The target is a CoA-binding protein from Actinomycetota.

Target sequence: MSTIPLASAATEFLAQERLAVVGVSRDPRQPANLIYRRLRETGHRVFAVNPAATEVEGDPCYASVRALPEAVDGAVVVTPADVSAAVVEDCAAASVPRVWLHRGLGPGSLSAEAVDVAHEHGIDVIPGGCPNMFGATSDRPHRVMRRVLQLAGKVPRCVEGCEGGRSREA

Starting minibinder sequence: RSRRERRRLFADIERMFSLEFELFLERNGVSEAERDRFYGIMRDFRRDGDLRAFMRALADFLARN

Predicted starting complex, target first:
Amino acid sequence: MSTIPLASAATEFLAQERLAVVGVSRDPRQPANLIYRRLRETGHRVFAVNPAATEVEGDPCYASVRALPEAVDGAVVVTPADVSAAVVEDCAAASVPRVWLHRGLGPGSLSAEAVDVAHEHGIDVIPGGCPNMFGATSDRPHRVMRRVLQLAGKVPRCVEGCEGGRSREA
Amino acid sequence: RSRRERRRLFADIERMFSLEFELFLERNGVSEAERDRFYGIMRDFRRDGDLRAFMRALADFLARN
């Protein structure tokens, strides 16, 4: 088990071309919608996933990651936490190699069950935070939110096992 | 110019955090005391324009939840 800084995992995720955002809705105020728009603005090829809609943000919306017209390199999961594990199972079935479990002020989409499913299938998981907090997809308000969440212990510094930036081997 | 940018940034921060909290309340139970504490933090930020104090107060609030 190696220590990977969350910012490094975010950079690697955001270097990918094809992404899905699960939870994009007809309400454009939702975090998933902000993420969807920002990823498109920064040059990603982004697919919207929501079983309750066929169109969101003026674009096609797919019922699941299994129904996407192309393979994707990663999925941002912005669903209630109690359904995140099922979404990660869908990601495994669709051979999606990277999953970002979103978290803003509330519990977001993060659950221990969803992380366990990702690990079981060899899926790289980012357990919290938001793509809009990092790199070219960030803006100043989200960078403030990131700092607040990190100070509160709600966004880990590492994907796993980070102790002050030192590596911990089992 | 930098003053206008700062005012815009602070307004954007306030709007984003308020919306995020409203969405959080719709999905979760929060005591009246916790809700009042959050809006007190937002009111203090609006009054004082002190980003560092705001971030610390909000981080302390979130750490309790």
């Amino acid at each position: 088990m190696s220590t990977i800084p969350l910012a490094s995992a975010a950079t690697e995720f955001l270097a990918q071309e094809r992404l899905a955002v699960v939870g994009v809705s007809r309400d454009p105020r939702q975090p998933a919608n902000l993420i969807y728009r920002r990823l498109r603005e920064t040059g990603h090829r982004v697919f919207a996933v929501n079983p309750a809609a066929t169109e969101v943000e003026g674009d096609p919306c797919y019922a699941s990651v299994r129904a996407l017209p192309e393979a994707v390199d990663g999925a941002v999961v912005v669903t209630p936490a109690d359904v995140s594990a099922a979404v990660v199972e869908d990601c495994a079935a669709a051979s999606v190699p990277r999953v970002w479990l979103h978290r803003g002020l509330g519990p977001g989409s993060l659950s221990a069950e969803a992380v366990d499913v990702a690990h079981e299938h060899g899926i790289d998981v980012i357990p919290g935070g938001c793509p809009n907090m990092f790199g070219a997809t960030s803006d100043r308000p989200h960078r403030v939110m990131r700092r607040v969440l990190q100070l509160a212990g709600k966004v880990p510094r590492c994907v796993e096992g980070c102790e002050g930036g030192r590596s911990r081997e089992a | 110019r930098s003053r206008r940018e700062r005012r815009r940034l602070f307004a954007d921060i306030e709007r984003m955090f308020s919306l995020e909290f409203e969405l959080f309340l719709e999905r979760n139970g929060v005591s009246e005391a916790e809700r009042d504490r959050f809006y007190g933090i937002m009111r203090d930020f609006r009054r004082d324009g002190d980003l560092r104090a705001f971030m610390r107060a909000l981080a302390d609030f979130l750490a309790r939840n």

All structures and binding changes described here come from computer prediction, with none measured in the lab.

The first candidate, Leu62Arg, scores below the starting design, which remains the template. Leu62, on the binder's third helix, rests against target Leu105 and makes a backbone hydrogen bond to Lys154. Arginine reaches further and hydrogen-bonds to the backbone of target Leu105 and Gly106, but it brings a positive charge close to Arg103 and Lys154. Repulsion probably outweighs the added contacts.

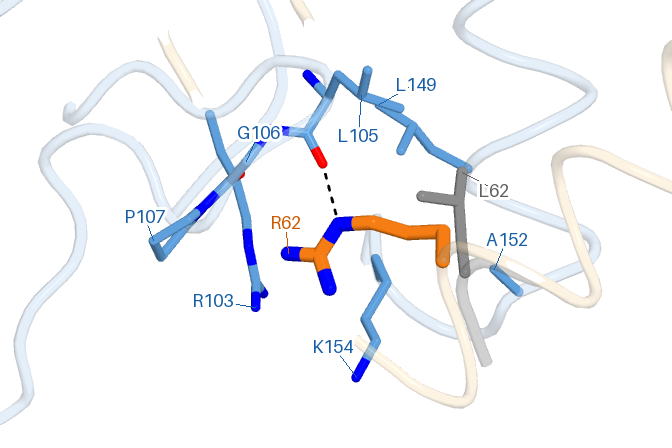
Leu62Arg near target Arg103, Leu105, Gly106 and Lys154, with the old side chain gray, the new one orange and target residues blue. Throughout, dashed lines are the polar contacts of just the one model drawn; the text counts only contacts that most of the models share.

Arg27Asp leaves the score essentially unchanged and is not kept. Arg27, on the binder's first helix, only grazes target Gln30 and Pro80, and aspartate finds no lasting partner. With so little contact to lose, even a charge reversal appears tolerable.

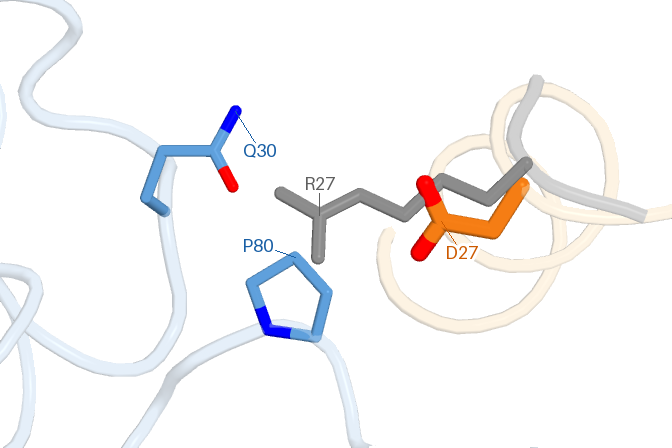
Arg27Asp with target Gln30 and Pro80.

Leu23Tyr scores level with the template, which stays in place. On the first helix, leucine touches target Pro31, while the larger tyrosine also covers Gln30. Binder Arg27 settles against target Pro80, but binder Leu51 leaves Val144, so the gains and the loss may cancel.

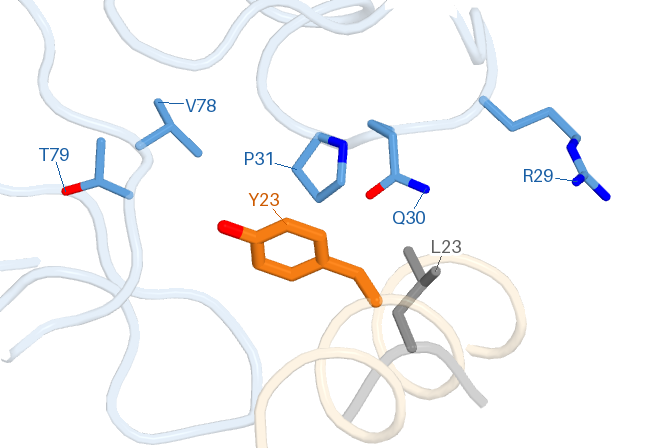
Leu23Tyr beside target Gln30, Pro31 and Val78.

With Leu19Ser, predicted binding hardly moves, and the template stands. Shortening this first-helix side chain removes its contact with target Arg29. Binder Leu23 now leans on that arginine and binder Glu26 forms a salt bridge with it, which may make up the difference.

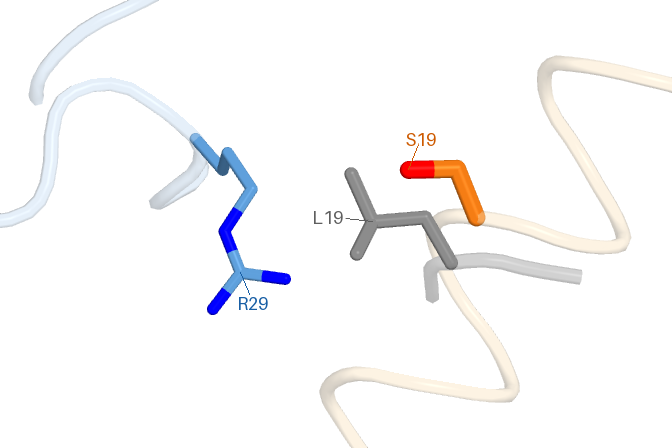
Leu19Ser with target Arg29.

Phe17Met is predicted to destabilize the complex and is dropped. From the first helix, Phe17 spans a hydrophobic patch formed by target Leu105, Val144 and Met145. Methionine keeps Leu105 and Met145 but misses Val144, which binder Leu51 also lets go. A broad, rigid ring seems to fill this space better than a slender, flexible chain.

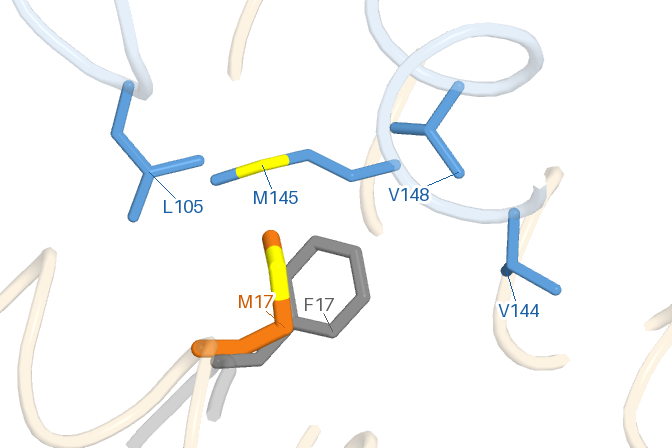
Phe17Met among target Leu105, Val144, Met145 and Val148.

Phe10Ile + Leu62Val + Asn65Gln makes no appreciable difference to the score and is set aside. Binder position 10 has no stable target contact with either side chain, and terminal position 65 just brushes target Lys154 in both cases. Valine at 62 trades the Leu105 contact and the backbone hydrogen bond for packing against target Ala152 and Lys154. A level total does not show that each replacement is neutral.

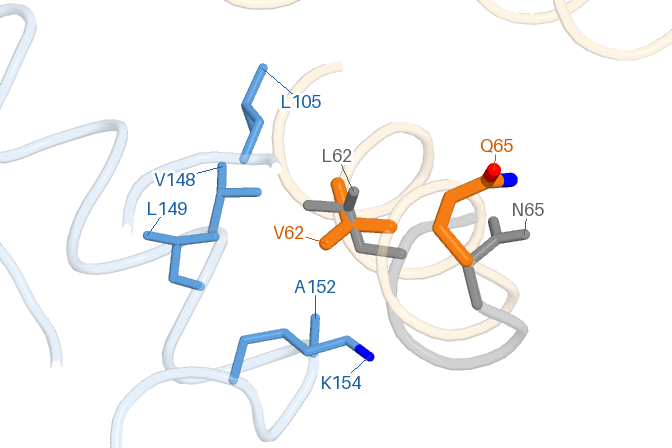
Leu62Val and Asn65Gln near target Leu105, Ala152 and Lys154.

Ile13Ala + Phe24Tyr + Asn65Ser is far inferior by the score and is discarded. The prediction cannot place this binder reliably, so only the old contacts offer clues. On the first helix, Ile13 lies against target Pro141 and Val144, and Phe24 covers the loop residues Gly106 and Pro107, whereas Asn65 contributes little contact. Alanine could leave a cavity, and tyrosine's hydroxyl could crowd the loop, but their effects cannot be separated.

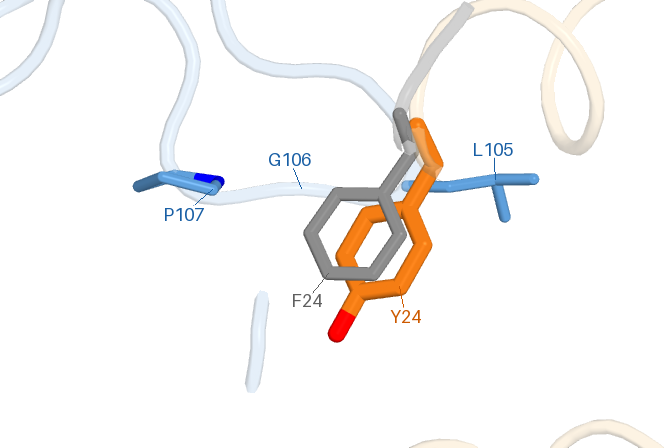
Phe24Tyr with target Leu105, Gly106 and Pro107.

Met55Tyr is predicted to bind much more weakly, so the template is retained. Met55, on the third helix, fits against Val144, Arg147 and Val148 of a target helix. No trustworthy arrangement emerges with tyrosine. Plausibly, a stiff ring cannot follow this surface as an unbranched side chain can.

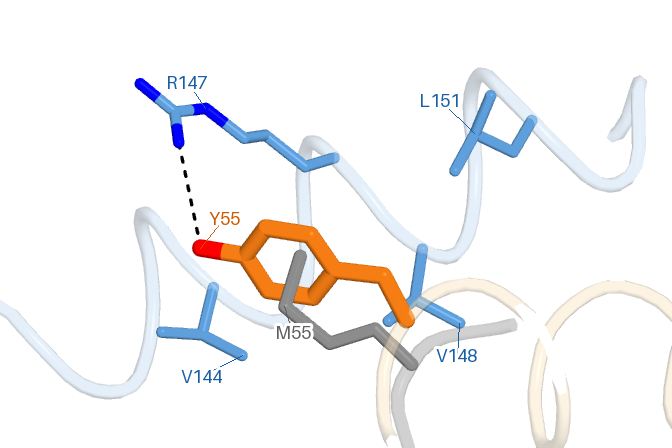
Met55Tyr with target Val144, Arg147, Val148 and Leu151.

Asn65Val is on a par with the template by the score and is not adopted. Both side chains merely skim target Lys154 from the binder's terminus. Farther away, binder Leu23 and Glu26 pick up contacts with target Arg29, without any evident benefit.

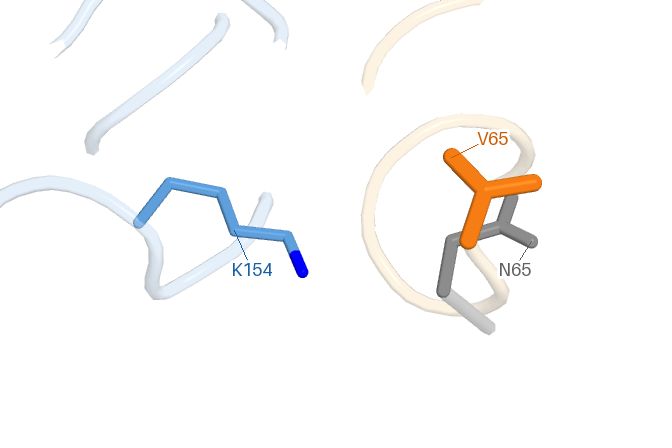
Asn65Val beside target Lys154.

Phe17Pro scores far below the template and is rejected. The binder's position on the target becomes uncertain. Proline removes the ring that covered target Leu105, Val144 and Met145, and it lacks the backbone NH needed for regular helical hydrogen bonding. The likely cost is both lost packing and a distorted first helix.

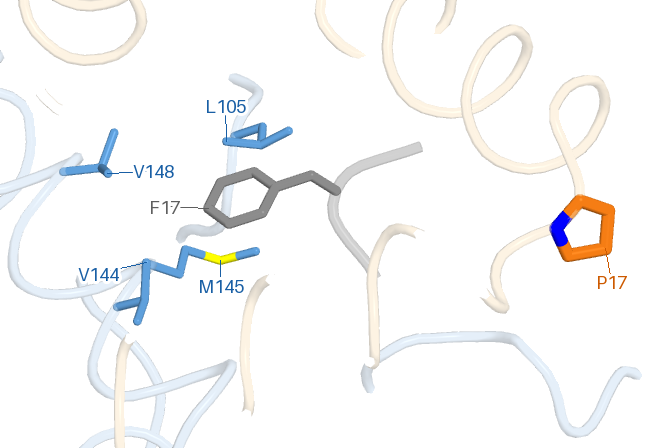
Phe17Pro laid onto the earlier design's pose, with target Leu105, Val144, Met145 and Val148.

Phe24Leu + Leu51Arg + Leu62Asp is predicted to destabilize the complex severely, and none of it carries forward. There is no dependable bound structure to inspect. The replacements shrink the side chain over target Gly106 and Pro107 and put charges where two third-helix leucines met target Val144 and Leu105. Charged groups pay a price for leaving water to sit on nonpolar surfaces, though any of the three changes could be responsible.

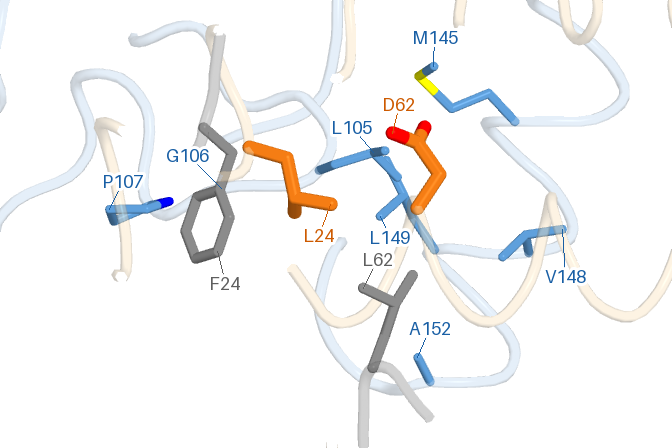
Leu62Asp and Phe24Leu laid onto the earlier design's pose, near target Leu105, Gly106, Pro107 and Ala152.

Leu9Ile + Leu19Glu + Ala59Tyr scores much lower, leaving the template as it is. The binder shifts on the target. Position 9, on the first helix, moves from target Arg140 and Pro141 to Ala152, and position 19 loses Arg29 despite glutamate's opposite charge. Position 59, on the third helix, moves from Leu151 and Ala152 to Met145, while binder Leu58, Leu62 and Ala63 all lose contacts. Tyrosine may be too large for alanine's niche, but it is not tested alone.

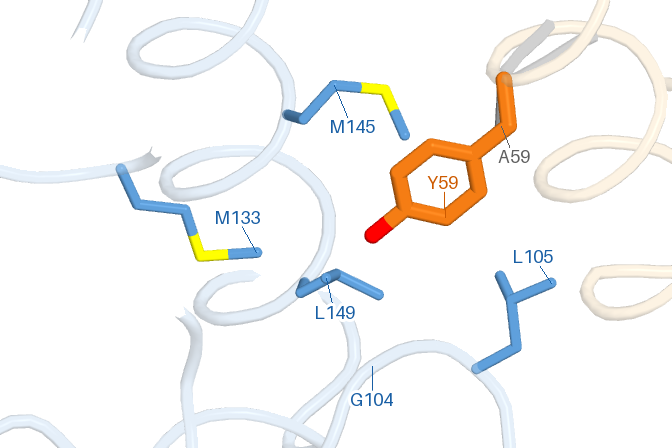
Ala59Tyr with the old binder laid onto the new pose, near target Leu105, Met145 and Leu149.

Leu9Phe scores about the same as the template and is passed over. The ring preserves leucine's contacts with target Arg140 and Pro141 and adds Val144. There seems to be room for a larger hydrophobic residue here, but little reward for it.

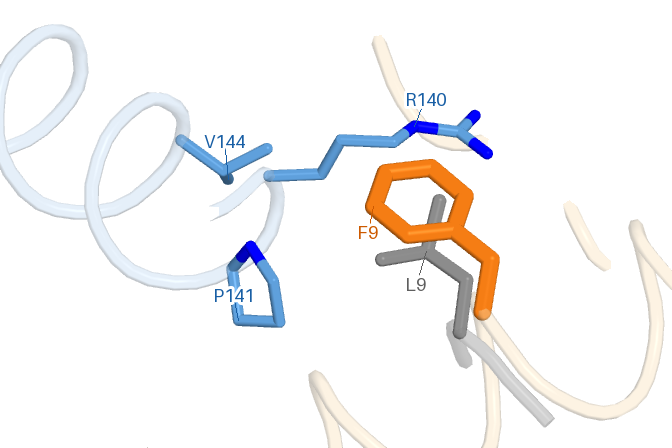
Leu9Phe against target Arg140, Pro141 and Val144.

Leu62Val on its own is predicted to stabilize the complex and becomes the template. Valine again nestles against target Ala152 and Lys154, giving up Leu105 and the backbone hydrogen bond. Binder Phe21 takes over from Phe17 in touching target Leu105. A compact, uncharged side chain may seat this end of the helix better, without the repulsion suspected for arginine. The contacts do not explain why no gain appears when Phe10Ile and Asn65Gln accompany it.

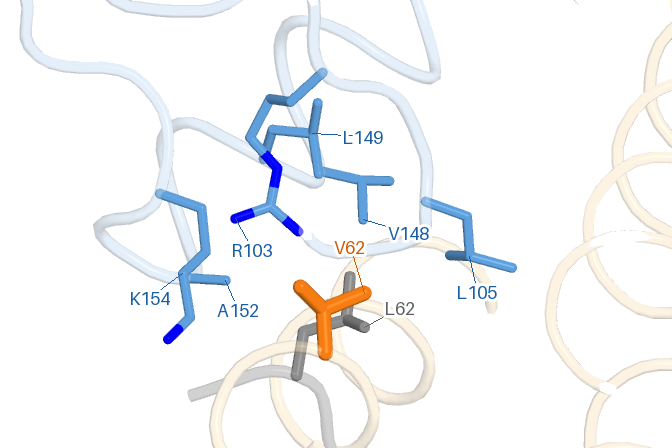
Leu62Val among target Leu105, Leu149, Ala152 and Lys154.

Leu58Met scores above the Val62 template and is carried forward with it. Leucine at this third-helix position touches only target Val148, while methionine stretches to Leu105 as well. Its longer, flexible chain probably fills space between the target's helix and loop, perhaps some of that vacated by Leu62.

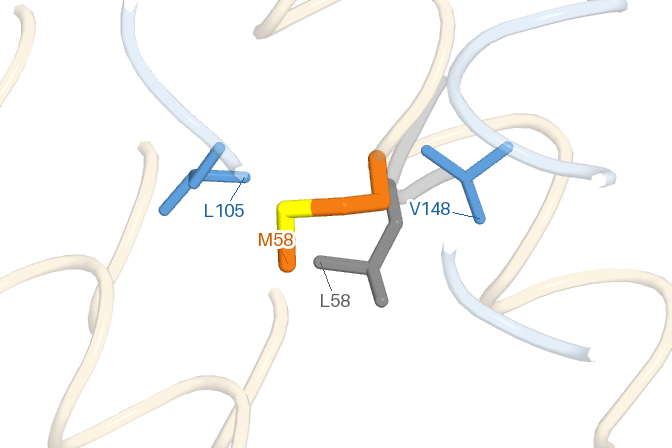
Leu58Met with target Leu105 and Val148.

Leu19Ile + Leu23Tyr + Met55Glu is predicted to bind much more tightly, and all three replacements join the template. Ile19 extends leucine's contact with target Arg29 to Gln30, Pro31 and Leu34. Tyr23 keeps Pro31 and hydrogen-bonds to the backbone of target Val78. Glu55 preserves methionine's packing against target Val144, Arg147 and Val148 while adding a salt bridge to Arg147.

Binder Glu20 also exchanges a hydrogen bond to the target's Leu105 backbone for one to His102 and gains contact with Pro31, and binder Leu51 touches Val144. Wider packing and well-matched polar partners could both contribute, but no single replacement can claim the gain. Leu23Tyr alone was neutral in the starting design, where it lacked the Val78 hydrogen bond.

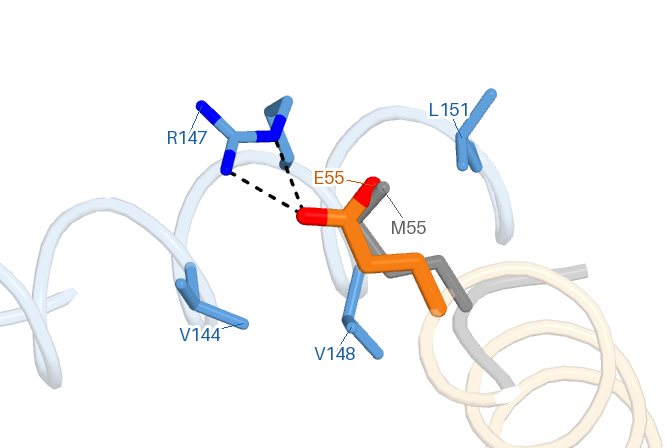
Met55Glu with target Val144, Arg147, Val148 and Leu151.

Arg27Tyr + Leu51Met + Glu55Trp is inferior by the score and is not kept. Binder positions 27 and 51 retain their respective contacts with target Pro80 and Val144. Tryptophan at 55 touches only Arg147, forfeiting the salt bridge and the packing on Val144 and Val148. Binder Leu9 also loses target Pro141, and Ala59 loses Val148. Tryptophan is the leading suspect, given the earlier result with tyrosine there, although it is not isolated.

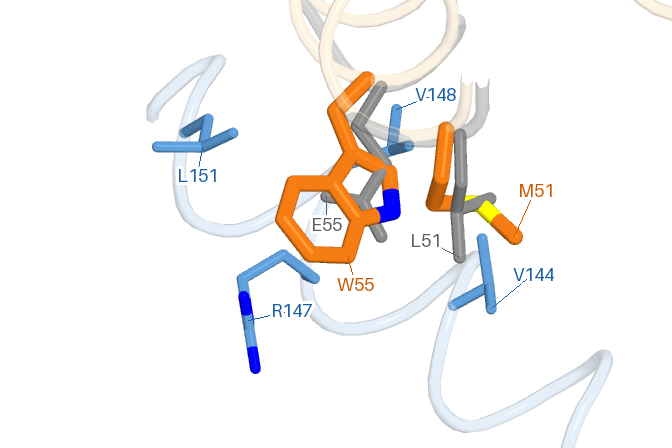
Glu55Trp and Leu51Met near target Val144, Arg147 and Val148.

Ala59Leu is predicted to weaken binding sharply, so alanine stays. Its methyl group tucks against target Val148, Leu151 and Ala152, whereas leucine keeps only the latter two. Binder Phe17 loses target Val148, and Glu55 no longer packs against Arg147. The extra bulk probably wedges the helices apart, consistent with the shift in the candidate containing Tyr59.

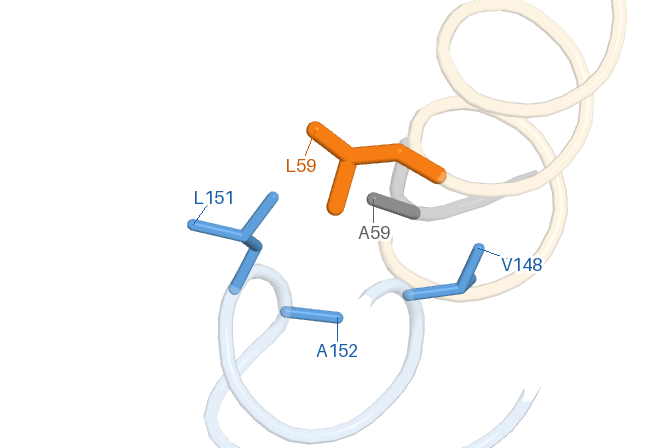
Ala59Leu against target Val148, Leu151 and Ala152.

The best design overall carries Leu19Ile + Leu23Tyr + Met55Glu + Leu58Met + Leu62Val. It scores far above the starting design, and its interface is predicted with confidence.

Final sequence: RSRRERRRLFADIERMFSIEFEYFLERNGVSEAERDRFYGIMRDFRRDGDLRAFERAMADFVARN

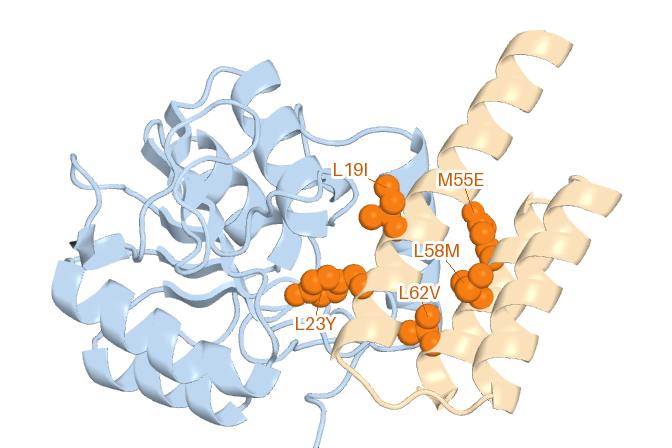
The whole final complex, with the target pale blue, the binder pale orange and side chains that differ from the start as orange spheres.

For this target, the predictions favor a close hydrophobic fit along the helical stretch from Pro141 to Ala152 and over the loop from Leu105 to Pro107. The binder's first helix supplies Leu9, Ile13, Met16, Phe17, Phe21 and Phe24, with the ring at 17 having the clearest individual support. On the third helix, alongside Leu51, the preferences are a flexible methionine at 58, a small alanine at 59 and a compact valine at 62. Around this core, the favored combination has Ile19 by target Pro31 and Leu34, Tyr23 hydrogen-bonding to the Val78 backbone, and Glu55 pairing with Arg147, while binder Glu20 engages His102.

The predictions argue against proline or methionine at binder position 17, large rings at 55, extra bulk at 59, and positive charge at 62 near target Arg103 and Lys154. Peripheral binder positions 27 and 65 appear tolerant, but the replacements tried there offer no predicted gain.